Side-chain changes in a minibinder against a Gordonia PH domain-containing protein

The surface this binder covers on its target, a PH domain-containing protein from Gordonia, is mostly helical. Nonpolar side chains make up much of it, with glutamates, arginines and other polar residues set among them.

The target sequence: MSASTRSERQQWVADLCLYVADRAETGGWMVAVRHGSDAVTFGALESAINDYRRIVGSQGMSLESALTGALLHTAPSLAGLEPIDRARALDQMVRWLGRDIAAAPTSTAAPVLRSVG

The starting binder, 89 residues long: MSKDEKRLLELAFELARAMDKALSGENSGEEPPSIPILLSIAYDIKQLMKKTGISLKEVIDEIKKKYPDFFKKYGNILKRFLSAFAKDQ

At the start, the binder's second helix lies against target residues including Thr68, Pro83, Arg86 and Ala87. Its first and fourth helices both meet the target's Leu113, and the fourth also reaches the target's Tyr52, Val56 and Met61. All structures and outcomes here are computed predictions, not laboratory measurements. Each trial makes a change to the baseline, the best design so far, and is ranked against it.

1. Is I77M an improvement or a regression in binding? A predicted regression. In the binder's fourth helix, Ile77 rests against the target's Leu113 and Val116, whereas methionine meets Arg114 and Gly117 instead. The branched isoleucine may suit that nonpolar pair better in this particular design, and it stays.

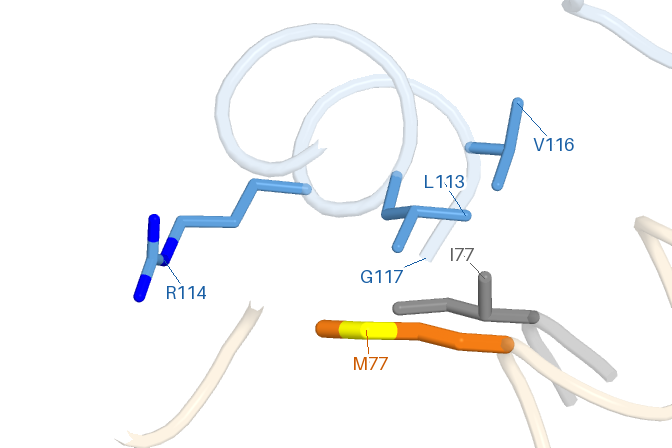
I77M beside target Leu113, Arg114, Val116 and Gly117, with the old side chain gray, the new one orange and target residues blue. Each close-up shows one of several predicted models, with close polar atoms joined by dashes; the text counts only contacts that most of the models share.

2. Should we prioritize A22Y when choosing binders to make? No, predicted binding falls sharply. Ala22, in the binder's first helix, only grazes the target's Ala109, Ala110, Leu113 and Arg114. With tyrosine there, the binder cannot be placed reliably on the target. A likely reading is that the space admits a methyl group but not a ring, so we keep alanine.

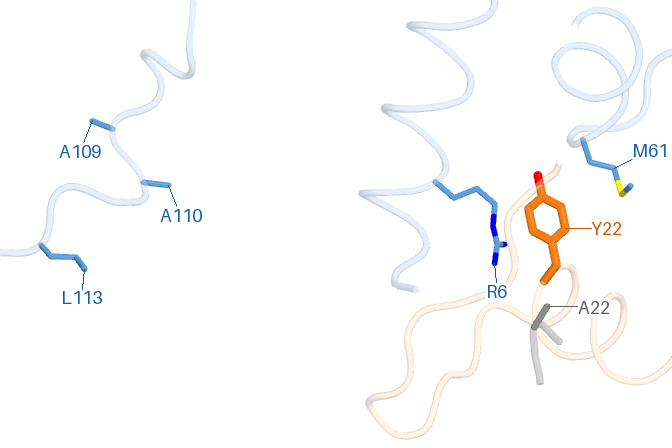
A22Y with target Arg6, Met61, Ala109, Ala110 and Leu113.

3. True or false: S83N boosts affinity? True, computed affinity goes up. Serine and asparagine at this site in the binder's fourth helix both just brush the target's Gln59, while binder Arg80 loses its hydrogen bond to the backbone of target Val116. These contacts do not explain the gain. S83N joins the baseline.

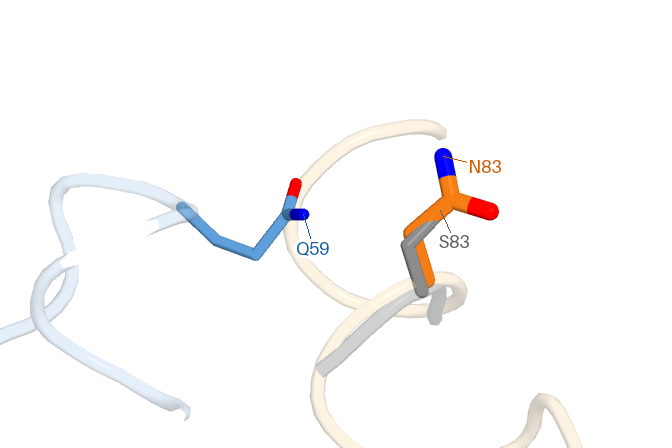
S83N next to target Gln59.

4. Is I37V an upgrade or a downgrade? Neither, it is modelled as a sideways move. Ile37, in the binder's second helix, covers the target's Pro83, Ile84 and Ala87, and the shorter valine retains only Ala87. Binder Pro33 also loses its backbone hydrogen bond to target Ala109. New contacts may compensate, as binder Ile35 meets target Ser65 and binder Pro36 meets target Thr68. The change is not kept.

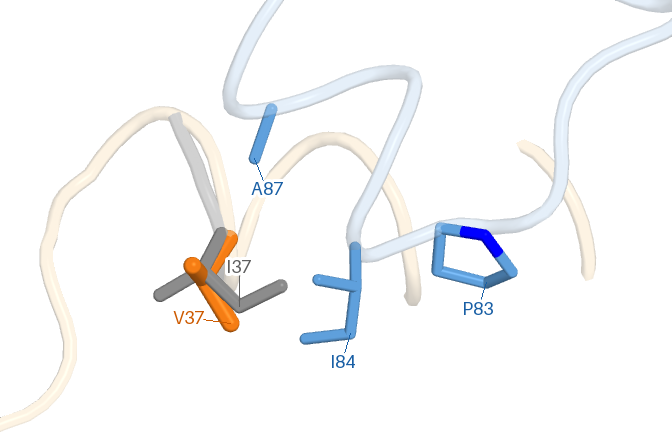
I37V with target Pro83, Ile84 and Ala87.

5. Does R7D make this a weaker binder? Yes, far weaker by prediction. Arg7, in the binder's first helix, forms a salt bridge with the target's Glu82, and the aspartate variant has no dependable bound arrangement. Reversing the charge plausibly turns attraction into repulsion. Arginine stays.

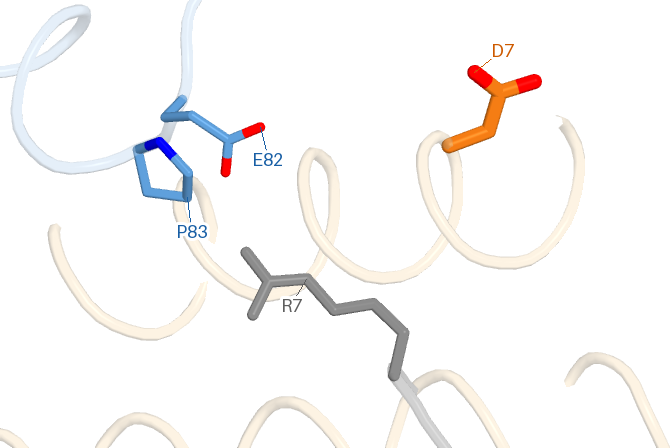
R7D, laid onto the earlier design's pose, near target Glu82 and Pro83.

6. What is the binding verdict on M19L? Strongly unfavorable, with much weaker binding expected. Met19, in the binder's first helix, leans on the target's Leu113, but with leucine the binder's placement becomes uncertain. Both side chains are nonpolar, so the trouble may be shape: branched leucine may not fit where slender, flexible methionine does. We retain methionine.

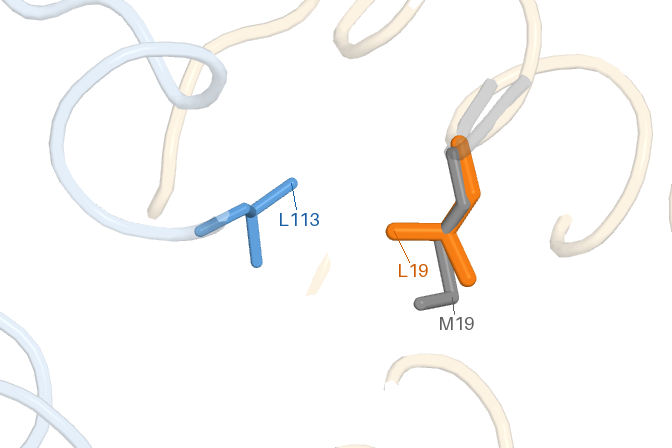
M19L beside target Leu113.

7. Does I37Y improve on the baseline or fall behind it? It improves predicted binding. The binder's isoleucine touches target Pro83, Ile84 and Ala87. Tyrosine holds the first two, and binder Ile41 now also settles against target Pro83. A broad ring, helped by that neighbor, may cover this nonpolar patch better than isoleucine or valine can. I37Y is carried forward.

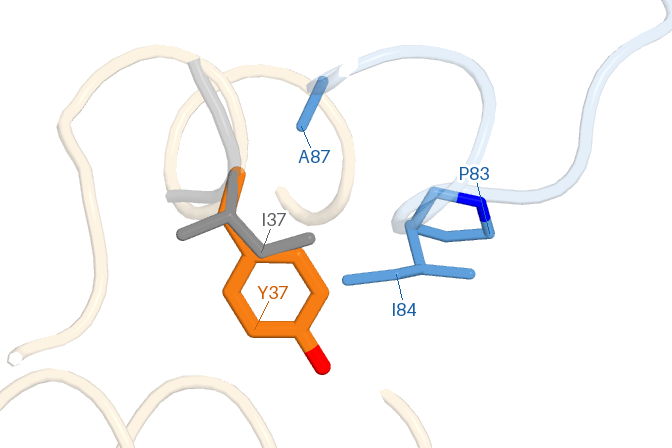
I37Y with target Pro83, Ile84 and Ala87.

8. Does T52S deserve priority? Not particularly, since computed binding is unchanged. Neither threonine nor serine at this position in the binder's second helix keeps a contact with the target, so losing a methyl group presumably matters little. The baseline stands.

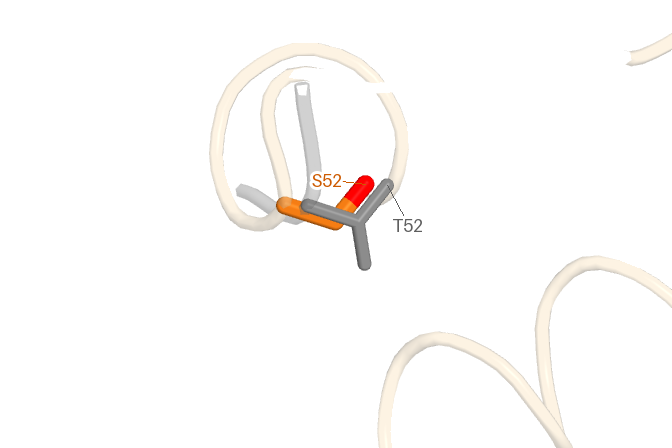
T52S, with no target residue close enough to draw.

9. True or false: F85I raises affinity? False, predicted affinity stays level. Phe85, in the binder's fourth helix, sits against the target's Tyr52, Val56 and Ser65, while isoleucine makes no lasting contact. The contacts would suggest a loss, so perhaps the ring contributes less than its position implies. Phenylalanine remains.

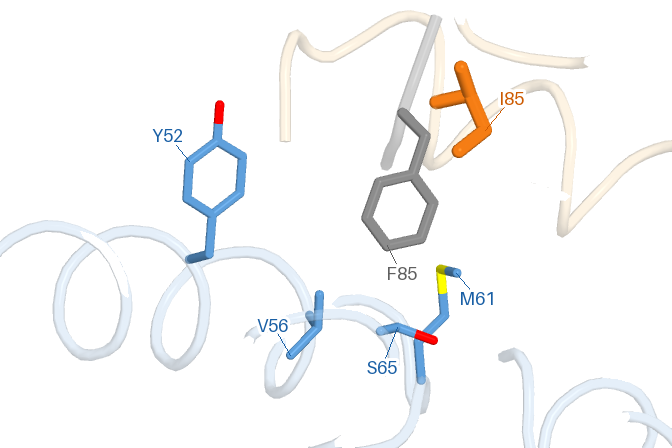
F85I with target Tyr52, Val56, Met61 and Ser65.

10. Is E31T a step up or a step down? Neither, the prediction moves sideways. Glu31 lies in a binder loop with no persistent hold on the target, and threonine gains none. The charge appears to matter little here, and the change is set aside.

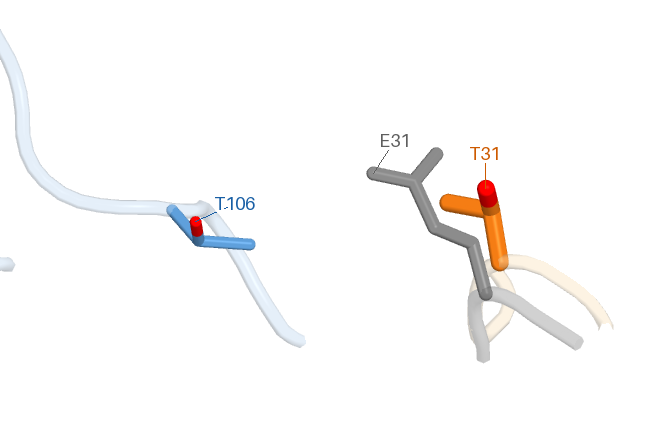
E31T near target Thr106.

11. Does I35R weaken binding? Yes, modelled binding is weaker. Ile35, in the binder's second helix, fits against the target's Glu64 and Val112, whereas arginine merely skims Ser62, Glu64 and Ser65, forming no salt bridge. Binder Tyr43 and Phe85 gain contact with target Leu72, but binder Leu38, Ala84 and Phe85 let go of target Leu113, Gln59 and Val56, respectively. The long, charged side chain seems to unsettle the wider fit, so isoleucine stays.

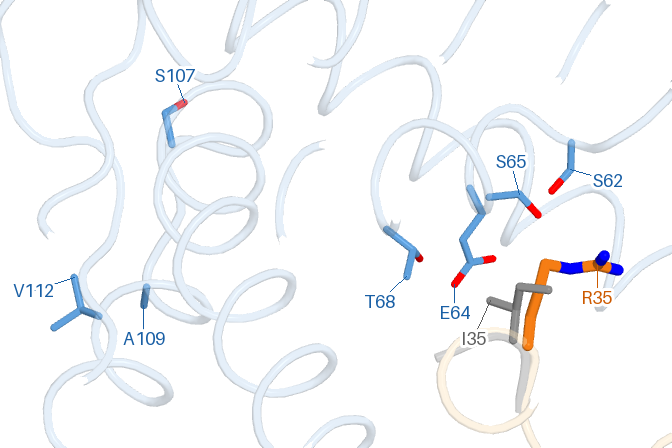
I35R among target residues including Ser62, Glu64, Ser65 and Val112.

12. What is the verdict on R80H? Indifferent, with no real shift in expected binding. Arg80, in the binder's fourth helix, lies against the target's Val116. Histidine keeps that contact and adds a hydrogen bond to target Gln59, which may only replace bonds otherwise made with water. We keep arginine.

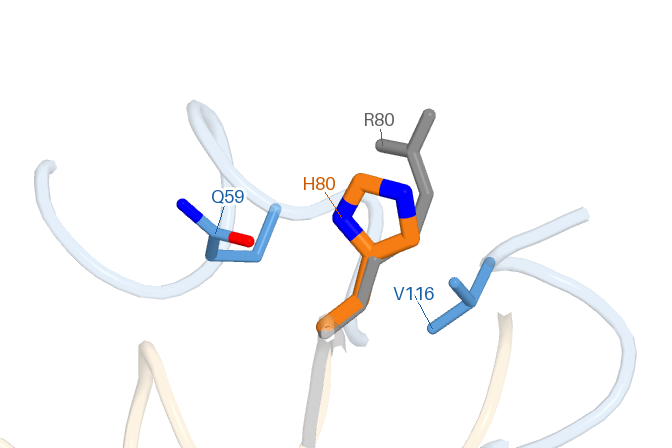
R80H with target Gln59 and Val116.

13. On the present baseline, is I77M an improvement or a regression? Neither, it is predicted to perform on par. Binder Ile77 touches target Leu113 and Val116, and this time methionine holds on to Leu113. That may be why it escapes the penalty of the first trial: the effect of a change can depend on the surrounding design. Isoleucine remains.

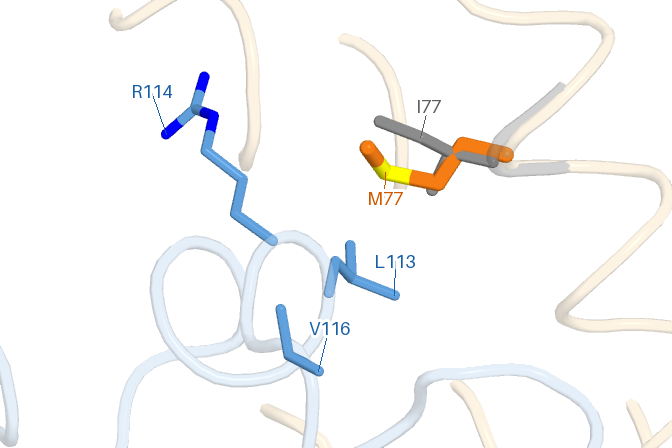
I77M with target Leu113, Arg114 and Val116.

14. Should I35W move up our list of binders to make? No, move it down, because computed binding falls. Tryptophan keeps binder Ile35's contacts with target Glu64 and Val112 and adds Ser65 and Leu113, so touching more need not help. Taken with arginine, this suggests the site prefers a compact side chain. The change is dropped.

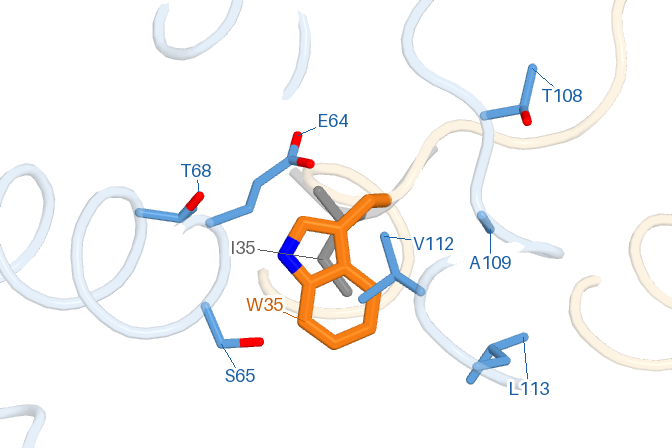
I35W among target residues including Glu64, Ser65, Val112 and Leu113.

15. True or false: Y37T increases affinity? False, predicted affinity goes down. Binder Tyr37 covers target Pro83 and Ile84, while threonine scarcely reaches Ala87, and binder Ile41 loses Pro83 too. Binder Ile35 gains target Thr68, and binder Ser40 gains a hydrogen bond to the backbone of target Ala87, but these apparently cannot replace the ring's coverage. Tyrosine stays.

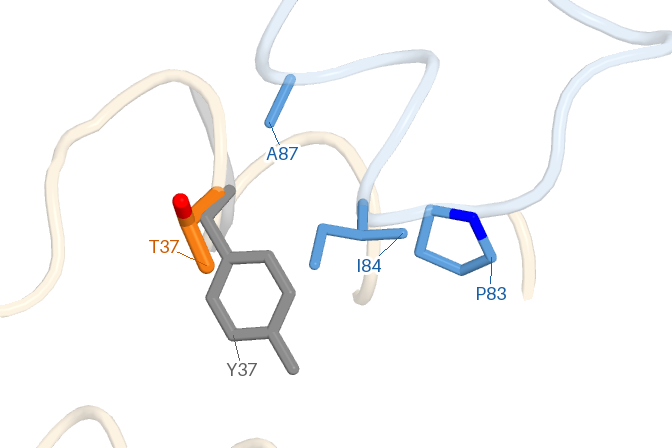
Y37T with target Pro83, Ile84 and Ala87.

16. Is L39I an upgrade or a downgrade? A predicted upgrade. In the binder's second helix, leucine and isoleucine both press against the target's Ser65 and Thr68, so the contacts leave the gain unexplained. Branching closer to the backbone might give a snugger fit. L39I enters the baseline.

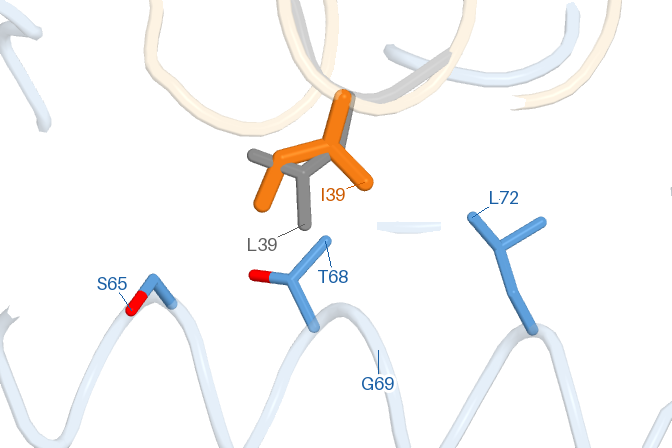
L39I with target Ser65, Thr68, Gly69 and Leu72.

17. Does Y37R make the binder weaker? Yes, computed binding is far weaker. In this baseline, binder Tyr37 spans target Pro83, Ile84 and Ala87, and arginine gives up Pro83. Farther away, binder Phe81 and Phe85 both lose target Met61, and Phe85 also loses target Tyr52. A charge on this nonpolar patch probably fits poorly and shifts the binder. We keep tyrosine.

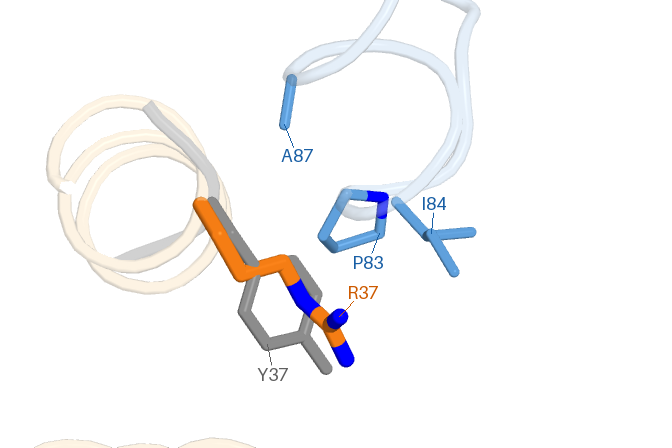
Y37R with target Pro83, Ile84 and Ala87.

The best design overall carries S83N, I37Y and L39I. Its interface is modelled with confidence, and its predicted binding ranks far above that of the start.

Its sequence: MSKDEKRLLELAFELARAMDKALSGENSGEEPPSIPYLISIAYDIKQLMKKTGISLKEVIDEIKKKYPDFFKKYGNILKRFLNAFAKDQ

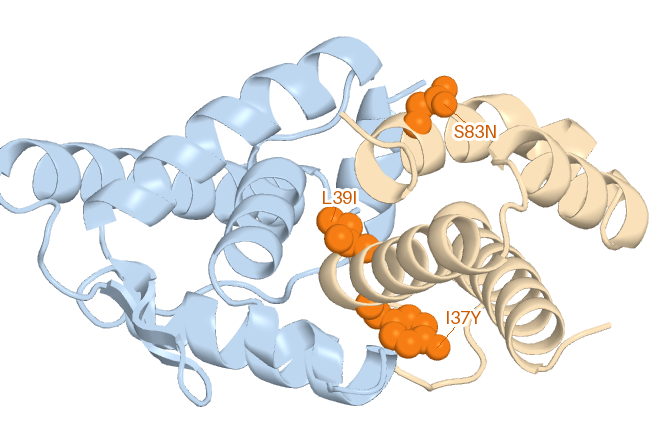
The whole final complex, with the target pale blue, the binder pale orange and the side chains that differ from the start as orange spheres.

So what does this target want from a binder? Along the binder's second helix, the predictions favor tyrosine at 37 over the target's Pro83, Ile84 and Ala87, isoleucine at 39 against its Ser65 and Thr68, and a compact isoleucine at 35 beside its Glu64 and Val112. Binder Ser40, Tyr43 and Asp44 also engage target Arg86, though no trial changes them. In the first helix, the predictions favor arginine at 7 opposite target Glu82, methionine at 19 and a small residue at 22. The fourth helix seems more forgiving, with asparagine preferred to serine at 83 and the alternatives tried at 80 and 85 tolerated.

The same predictions argue against a negative charge at binder position 7, leucine at 19, a bulky ring at 22, large side chains at 35, and threonine or arginine at 37.